Mutating a nanobody against a Mesorhizobium winged helix-turn-helix regulator

The target is a winged helix-turn-helix transcriptional regulator from an unclassified Mesorhizobium, possibly just one domain of it.

Target sequence: MLPCRICGRSTVVALAEEDRSEKLPSYAASAAGLLAAMGNEKRLLSLFIMAKGEIRVRDLAFRVGLSQPALSQHLVMLRKFDLVAKRRERNTTFYSCTDRALKLIQLLERWVENDMLSDLNP

Starting nanobody, numbered sequentially along the chain: EVQLVESGGGLVQAGGSLGLSCSASGLDINLSIMGWYRQAPGKQREFVARITMFDRITYADTVKGRFTISRDNAKNTVYLQMNSLKPEDTAVYYCSSLDYRLREYWGQGTLVTVSS

Computed backbone of the complex, before any changes:
Amino acid sequence: MLPCRICGRSTVVALAEEDRSEKLPSYAASAAGLLAAMGNEKRLLSLFIMAKGEIRVRDLAFRVGLSQPALSQHLVMLRKFDLVAKRRERNTTFYSCTDRALKLIQLLERWVENDMLSDLNP
Amino acid sequence: EVQLVESGGGLVQAGGSLGLSCSASGLDINLSIMGWYRQAPGKQREFVARITMFDRITYADTVKGRFTISRDNAKNTVYLQMNSLKPEDTAVYYCSSLDYRLREYWGQGTLVTVSS
């Protein structure tokens, strides 16, 4: 596959090929997972709400129209990809967006804004 | 159910000012892209102003420096302050919203007439 292997290199070339193959599917799978974590209506709404300020789990569940157990499952997914942060104060748990989530949300908003401007200002 | 209700339209002389309001219910304007559009008789609807959930503001070139979009999240209301009005600004002005589902919602419009 890689023409540089025609130089008659040792089996180290085979290791490099294996390494690239494993890392490529892993990177693609990780990126696909991140997109899937954001590609849910309730998770996306939760992120937008948390982007405006930290919020208690109970209050977030109410605003997105979920039970607290159902919201907790979504928060586990979001935490897996470093999109939310948890902070405890006494007996209350607060959630907020990470810097990663804020950047992704703002990028998404700019893409939508640009499409609206392009579509309506021919 | 989402409702956007515009108010503040009317008749004004050229060079005058007018403020429009858009009261939203069934959605949170702080989580939406809000905009103003207008349609003059016999013409296509055109973009006027937009404010994003992170307060990025965009104006059509024809209104820059004369119009100001703003919002009051506590009142769930978006405003369009129109100054230095020209007869060319005569139109029905529509409030719009784009929520996180990319659903567009529109108000019924408010008529603004600028006489010379």

All structures and binding effects described here are computed predictions, not measurements.

The p.Leu98Tyr variant, mutated in CDR3, probably binds about as strongly as the starting design. Tyrosine packs against target Val112 and Met116 just as leucine does, so the larger ring seems to be accommodated without adding anything. The starting nanobody remains the working design.

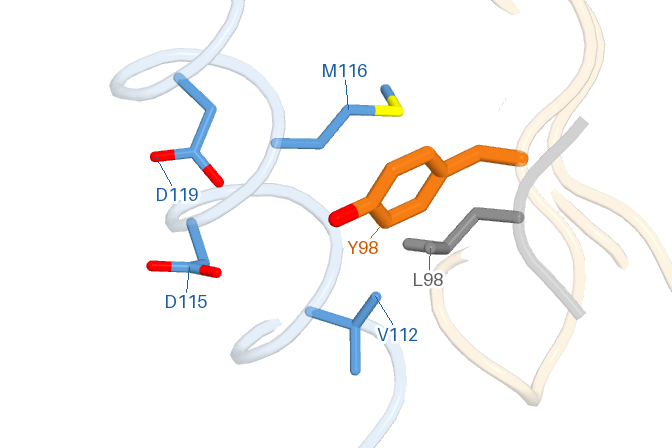
Binder p.Leu98Tyr near target Val112, Asp115, Met116 and Asp119, with the old side chain gray, the new one orange and target residues blue. These views use one predicted model apiece and draw its polar contacts as dashes; a bond that most other predictions lack is treated as absent in the text.

What p.Leu102Asp in CDR3 produces is much weaker predicted binding. Leucine rests on target Val112, whereas the aspartate variant has no reliable modelled placement. A negative charge may be unwelcome beside this hydrophobic residue and its acidic neighbors. The mutation is dropped.

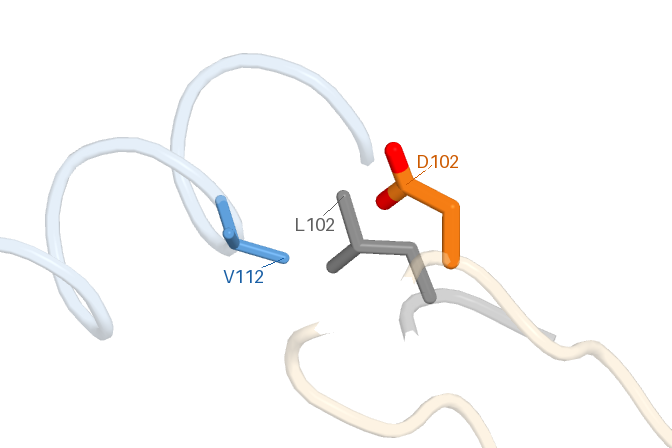
p.Leu102Asp near target Val112, with the variant laid onto the earlier design's pose.

In silico, the CDR3 pair p.Leu98Ile and p.Tyr100Lys should sharply lower affinity. Binder Leu98 packs on target Val112 and Met116, while binder Tyr100 hydrogen-bonds to target Glu41 and lies against Leu45 and Phe48. The variant cannot be placed with confidence and is discarded. Either isoleucine's branching or the loss of the aromatic ring could be responsible.

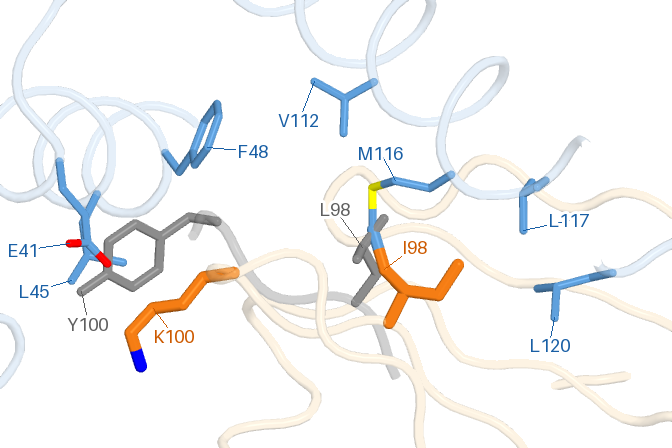
p.Leu98Ile and p.Tyr100Lys near target Glu41, Leu45, Phe48, Val112 and Met116.

On this prediction, p.Phe54Leu in CDR2 together with p.Leu98Tyr would make binding stronger. Leucine retains phenylalanine's contacts with target Ile105, Gln106 and Glu109, trades Ala51 for Phe48, and adds a backbone hydrogen bond to Glu109. Binder Tyr98 now also hydrogen-bonds to target Asp115 and Asp119. Since p.Leu98Tyr alone is neutral, the gain presumably needs the smaller residue at 54, alone or in cooperation with the tyrosine. Both mutations enter the working design.

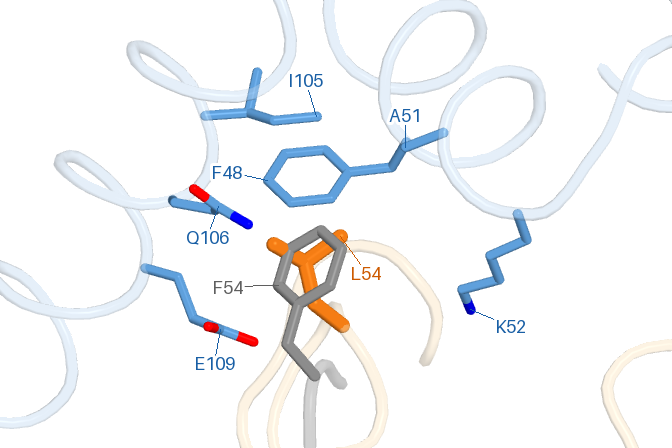
p.Phe54Leu among target Phe48, Ala51, Ile105, Gln106 and Glu109.

As far as predicted binding goes, p.Arg50Asn in CDR2 is detrimental. Arginine forms a salt bridge with target Glu113 and packs on Met116. The short, neutral asparagine manages only a hydrogen bond to Glu113, suggesting that both charge and reach matter here. Arginine stays.

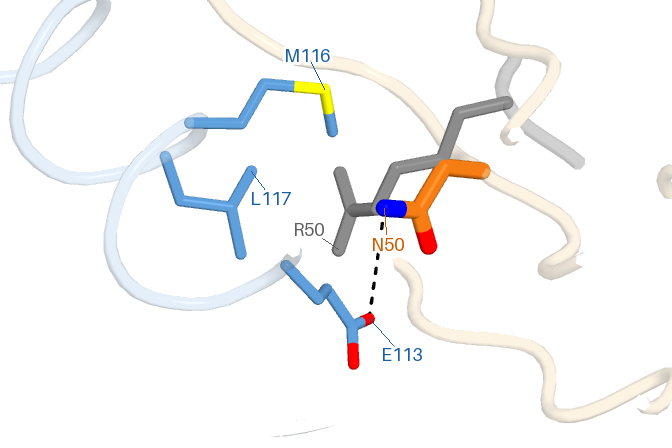
p.Arg50Asn near target Glu113, Met116 and Leu117.

What p.Asp55Val in CDR2 and p.Leu102Trp in CDR3 do to modelled binding is weaken it greatly. In the working design, binder Asp55 pairs with target Lys52, and binder Leu102 touches target Trp111, Val112 and Asp115. No trustworthy complex emerges for the variant. The lost salt bridge, the bulky tryptophan or both could be at fault, and neither mutation is kept.

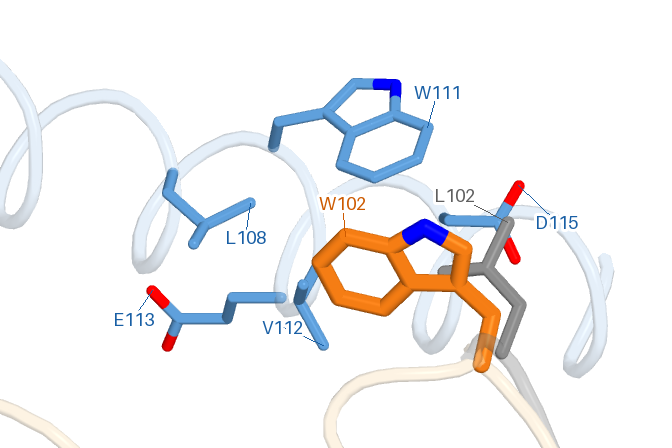
p.Leu102Trp near target Trp111, Val112 and Asp115, with the variant laid onto the earlier design's pose.

The variant with p.Leu54Tyr and p.Asp55Tyr in CDR2 probably binds far less strongly. Large rings replace both the leucine nestled by target Phe48 and Ile105 and the aspartate paired with target Lys52. Crowding or the missing charge is a plausible cause, but the variant's placement is too uncertain to tell. It is set aside.

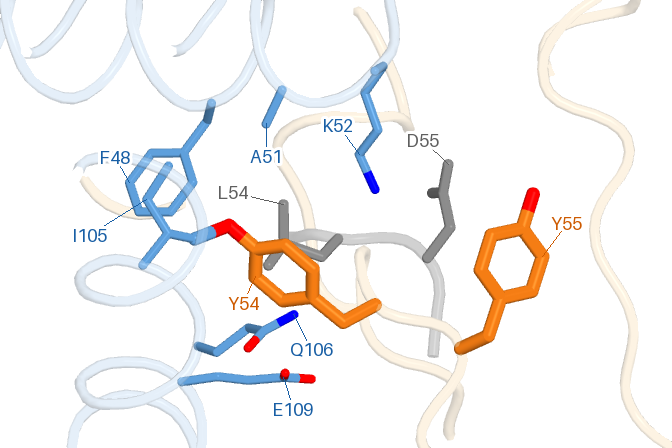
p.Leu54Tyr and p.Asp55Tyr near target Phe48, Lys52, Ile105 and Glu109.

With p.Ile33Val in CDR1, the predicted result is weaker binding. Isoleucine sits against target Val112, Glu113 and Met116, whereas valine, a carbon shorter, only grazes Met116. Binder Arg50 and Met53 lose packing too, as though isoleucine helps seat the surrounding interface. The working design keeps it.

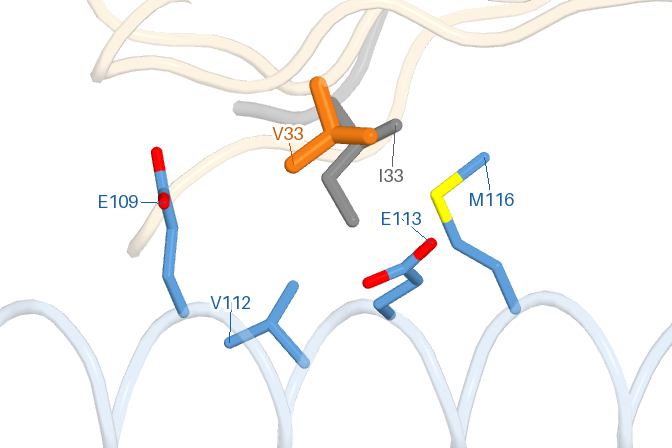
p.Ile33Val near target Val112, Glu113 and Met116.

In silico, p.Leu54Tyr by itself should lower affinity severely. Tyrosine hydrogen-bonds to the backbone of target Phe48 and reaches Ala51 and Lys52, but gives up leucine's packing on Phe48 and Gln106 and its backbone bond to Glu109. Binder Met53 also comes away from target Phe48 and Val112. The site seems to prefer a compact, nonpolar side chain, so leucine remains.

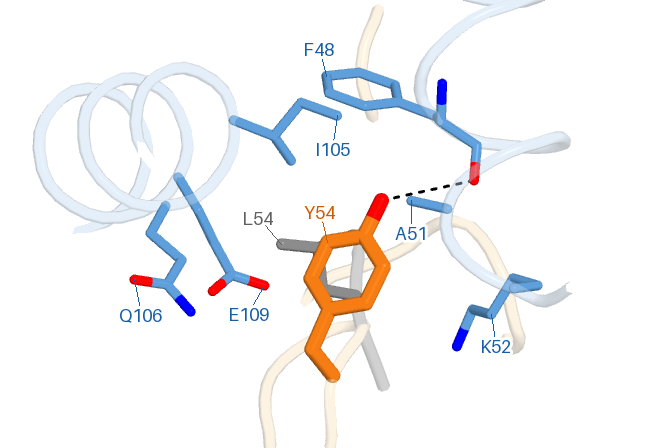
p.Leu54Tyr among target Phe48, Ala51, Lys52, Ile105 and Glu109.

On this prediction, p.Asp28Gly in CDR1 would leave binding essentially no different. Aspartate's contact with target Leu45 disappears, as does the hydrogen bond from binder Asn30 to target Lys52. These contacts apparently contribute little, and the working design is unchanged.

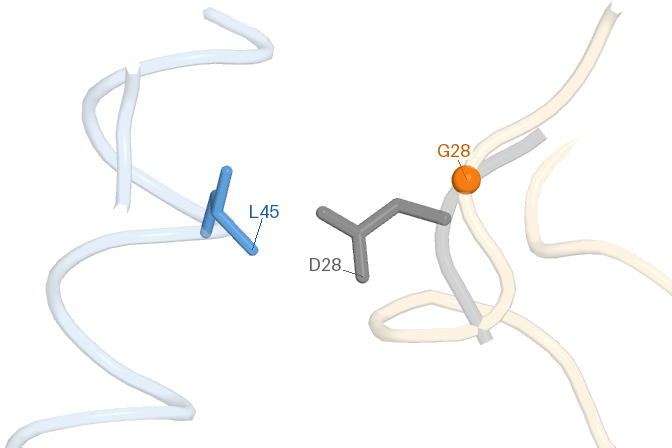
p.Asp28Gly near target Leu45.

For binding to the target, p.Glu104Phe in CDR3 is predicted to be beneficial. Glutamate has no stable partner, while phenylalanine packs against target Met116 and Leu120. Covering these hydrophobic side chains likely explains the gain, and removing a negative charge near target Asp119 may help. Meanwhile, binder Leu102 loses contact with target Trp111 and Val112. Phe104 joins the working design.

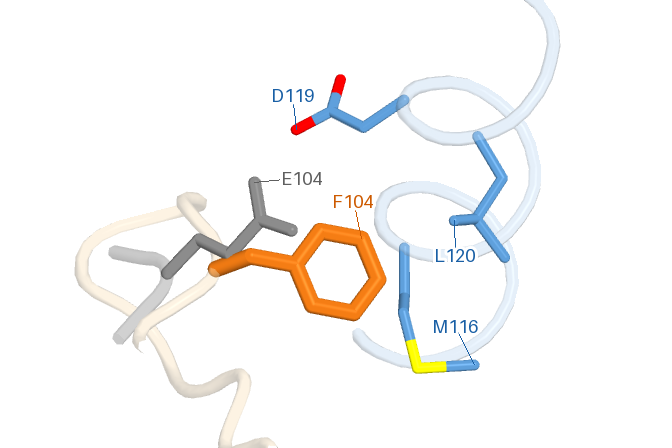
p.Glu104Phe near target Met116, Asp119 and Leu120.

What p.Leu102Gly does to computed binding is strengthen it. Leucine by now packs only on target Asp115, a poor match for a hydrocarbon, and glycine merely brushes Asp119. Elsewhere, binder Met53 gains a backbone hydrogen bond to target Glu109, and binder Tyr100 packs on target Leu45. Glycine may let CDR3 settle better, without the charge that aspartate brings to this position. It is carried forward.

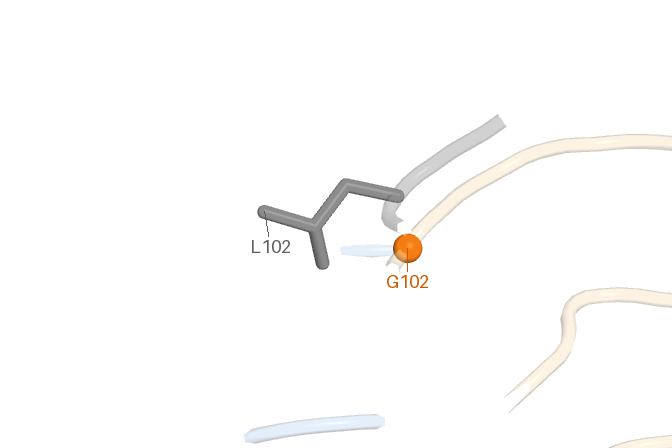
p.Leu102Gly, with the old binder laid onto the new pose and no target residue close enough to draw.

The p.Thr58Lys variant, mutated in CDR2, probably binds about as strongly as the working design. Threonine scarcely reaches target Glu113, and lysine finds no lasting partner. An opposite charge nearby seems to offer little unless it actually pairs up. Threonine is retained.

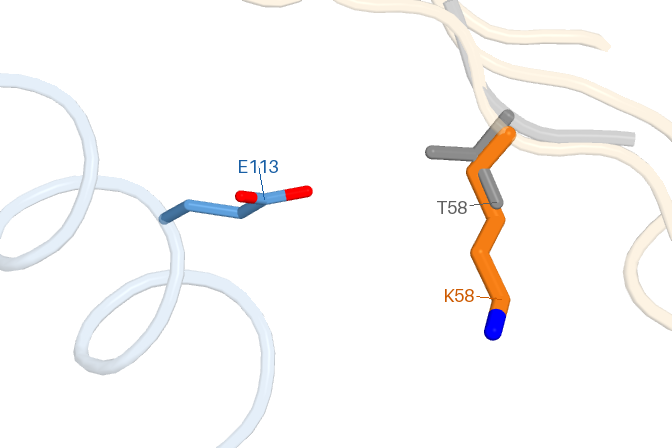
p.Thr58Lys near target Glu113.

What p.Ile33Leu produces in the model is much weaker binding. Leucine matches isoleucine in size but branches farther from the backbone. It loses target Val112 and Glu113 and only skims Met116, while binder Arg50 and Met53 lose packing as they do with valine. Shape appears to matter as well as hydrophobicity, and isoleucine stays.

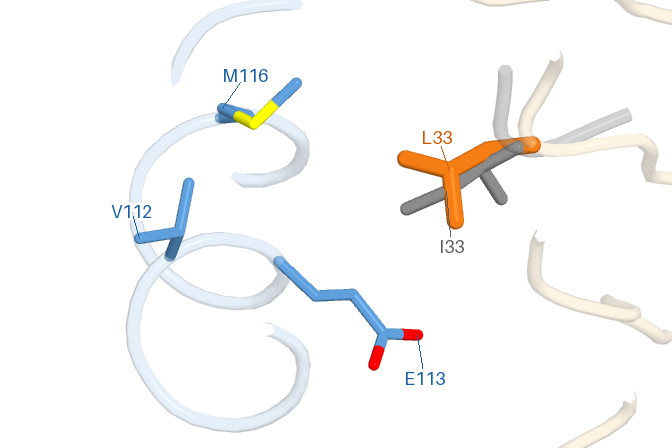
p.Ile33Leu near target Val112, Glu113 and Met116.

In silico, p.Ile33Asn with p.Phe104Ile should lower affinity considerably. The polar asparagine makes only glancing contact with target Glu109 and Met116 in place of isoleucine's close packing. At binder position 104, isoleucine keeps target Leu120 but loses the ring's contacts with Met116 and Asp119. Both changes thin the cover over Met116, though their effects cannot be separated. Neither is adopted.

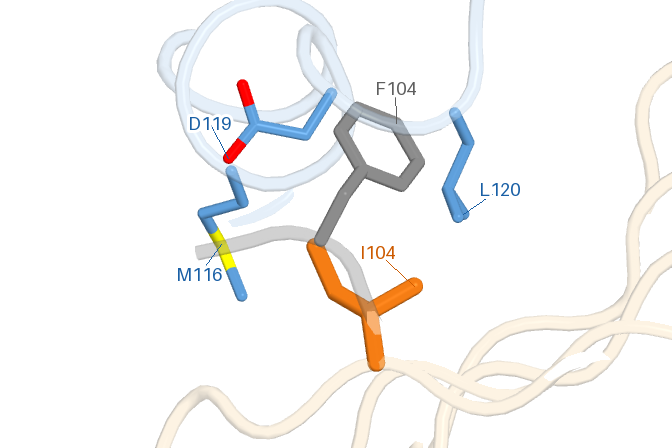
p.Phe104Ile near target Met116, Asp119 and Leu120.

On this prediction, p.Tyr98Phe would make binding weaker. The ring still packs on target Val112 and Met116, but without the hydroxyl there is no hydrogen bond to Asp119. Binder Trp106 also loses target Leu120. The hydroxyl appears valuable in this context, although tyrosine brings no gain in the starting design, where that bond is absent. Tyr98 stays.

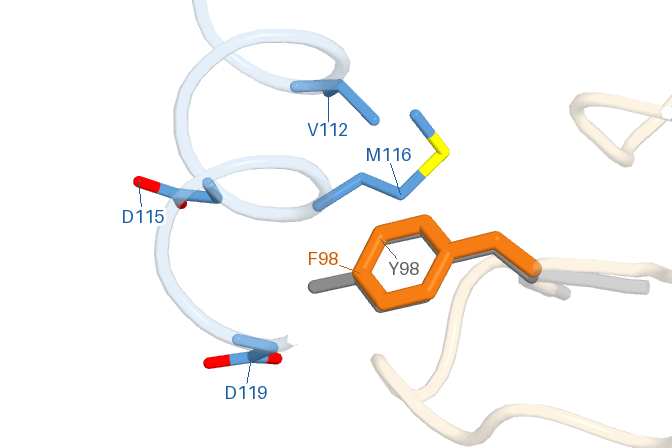
p.Tyr98Phe near target Val112, Met116 and Asp119.

As far as modelled binding goes, p.Tyr98Arg is highly detrimental. Arginine forms a salt bridge with target Asp119 and both packs on Met116 and hydrogen-bonds to its backbone. However, it gives up tyrosine's contact with target Val112, which binder Ile33 and Met53 also lose. The new polar bonds seem unable to repay that hydrophobic packing, and the mutation is rejected.

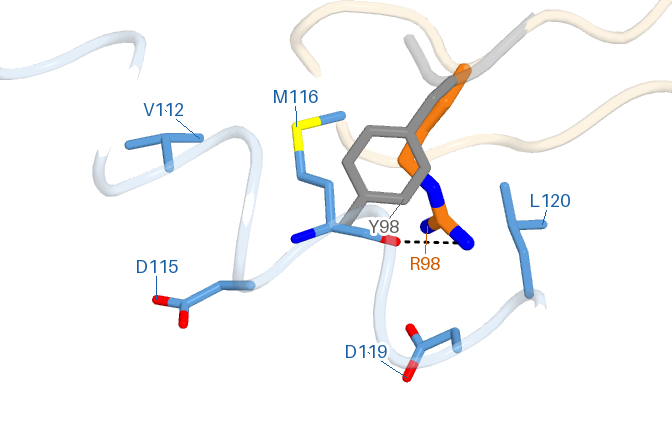
p.Tyr98Arg near target Val112, Met116 and Asp119.

The best design overall carries p.Phe54Leu, p.Leu98Tyr, p.Leu102Gly and p.Glu104Phe. It is predicted to bind far better than the starting nanobody, with moderate confidence in the modelled interface.

Final sequence: EVQLVESGGGLVQAGGSLGLSCSASGLDINLSIMGWYRQAPGKQREFVARITMLDRITYADTVKGRFTISRDNAKNTVYLQMNSLKPEDTAVYYCSSYDYRGRFYWGQGTLVTVSS

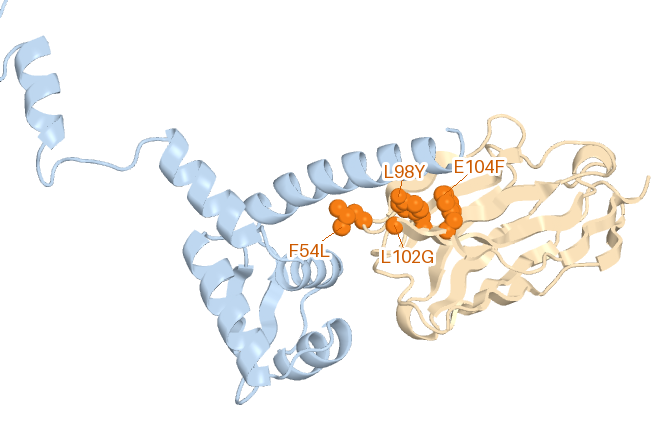
The final complex, with the target pale blue, the binder pale orange and side chains that differ from the start as orange spheres.

The predictions favor a binder that closely covers the helical surface formed by target Val112, Met116 and Leu120. That calls for isoleucine at binder position 33, an aromatic ring at 104, and at 98 a tyrosine that combines packing with a hydrogen bond to target Asp119. In CDR2, they favor a compact leucine at 54 against target Phe48 and Ile105, with Met53 packing alongside, and a long, positive side chain at 50 for target Glu113. Binder Thr52 and Arg56 also engage target Glu109, but are not varied here.

At binder position 102, glycine is preferred once Phe104 is present, while positions 28 and 58 tolerate the changes tried. The predictions argue against reshaping or shortening Ile33, shortening and neutralizing Arg50, and placing tyrosine at 54, arginine at 98 or aspartate at 102. Replacing binder Asp55 or Tyr100 deserves caution, although each is changed only alongside another mutation. New polar bonds are unlikely to help when they come at the cost of the central hydrophobic packing.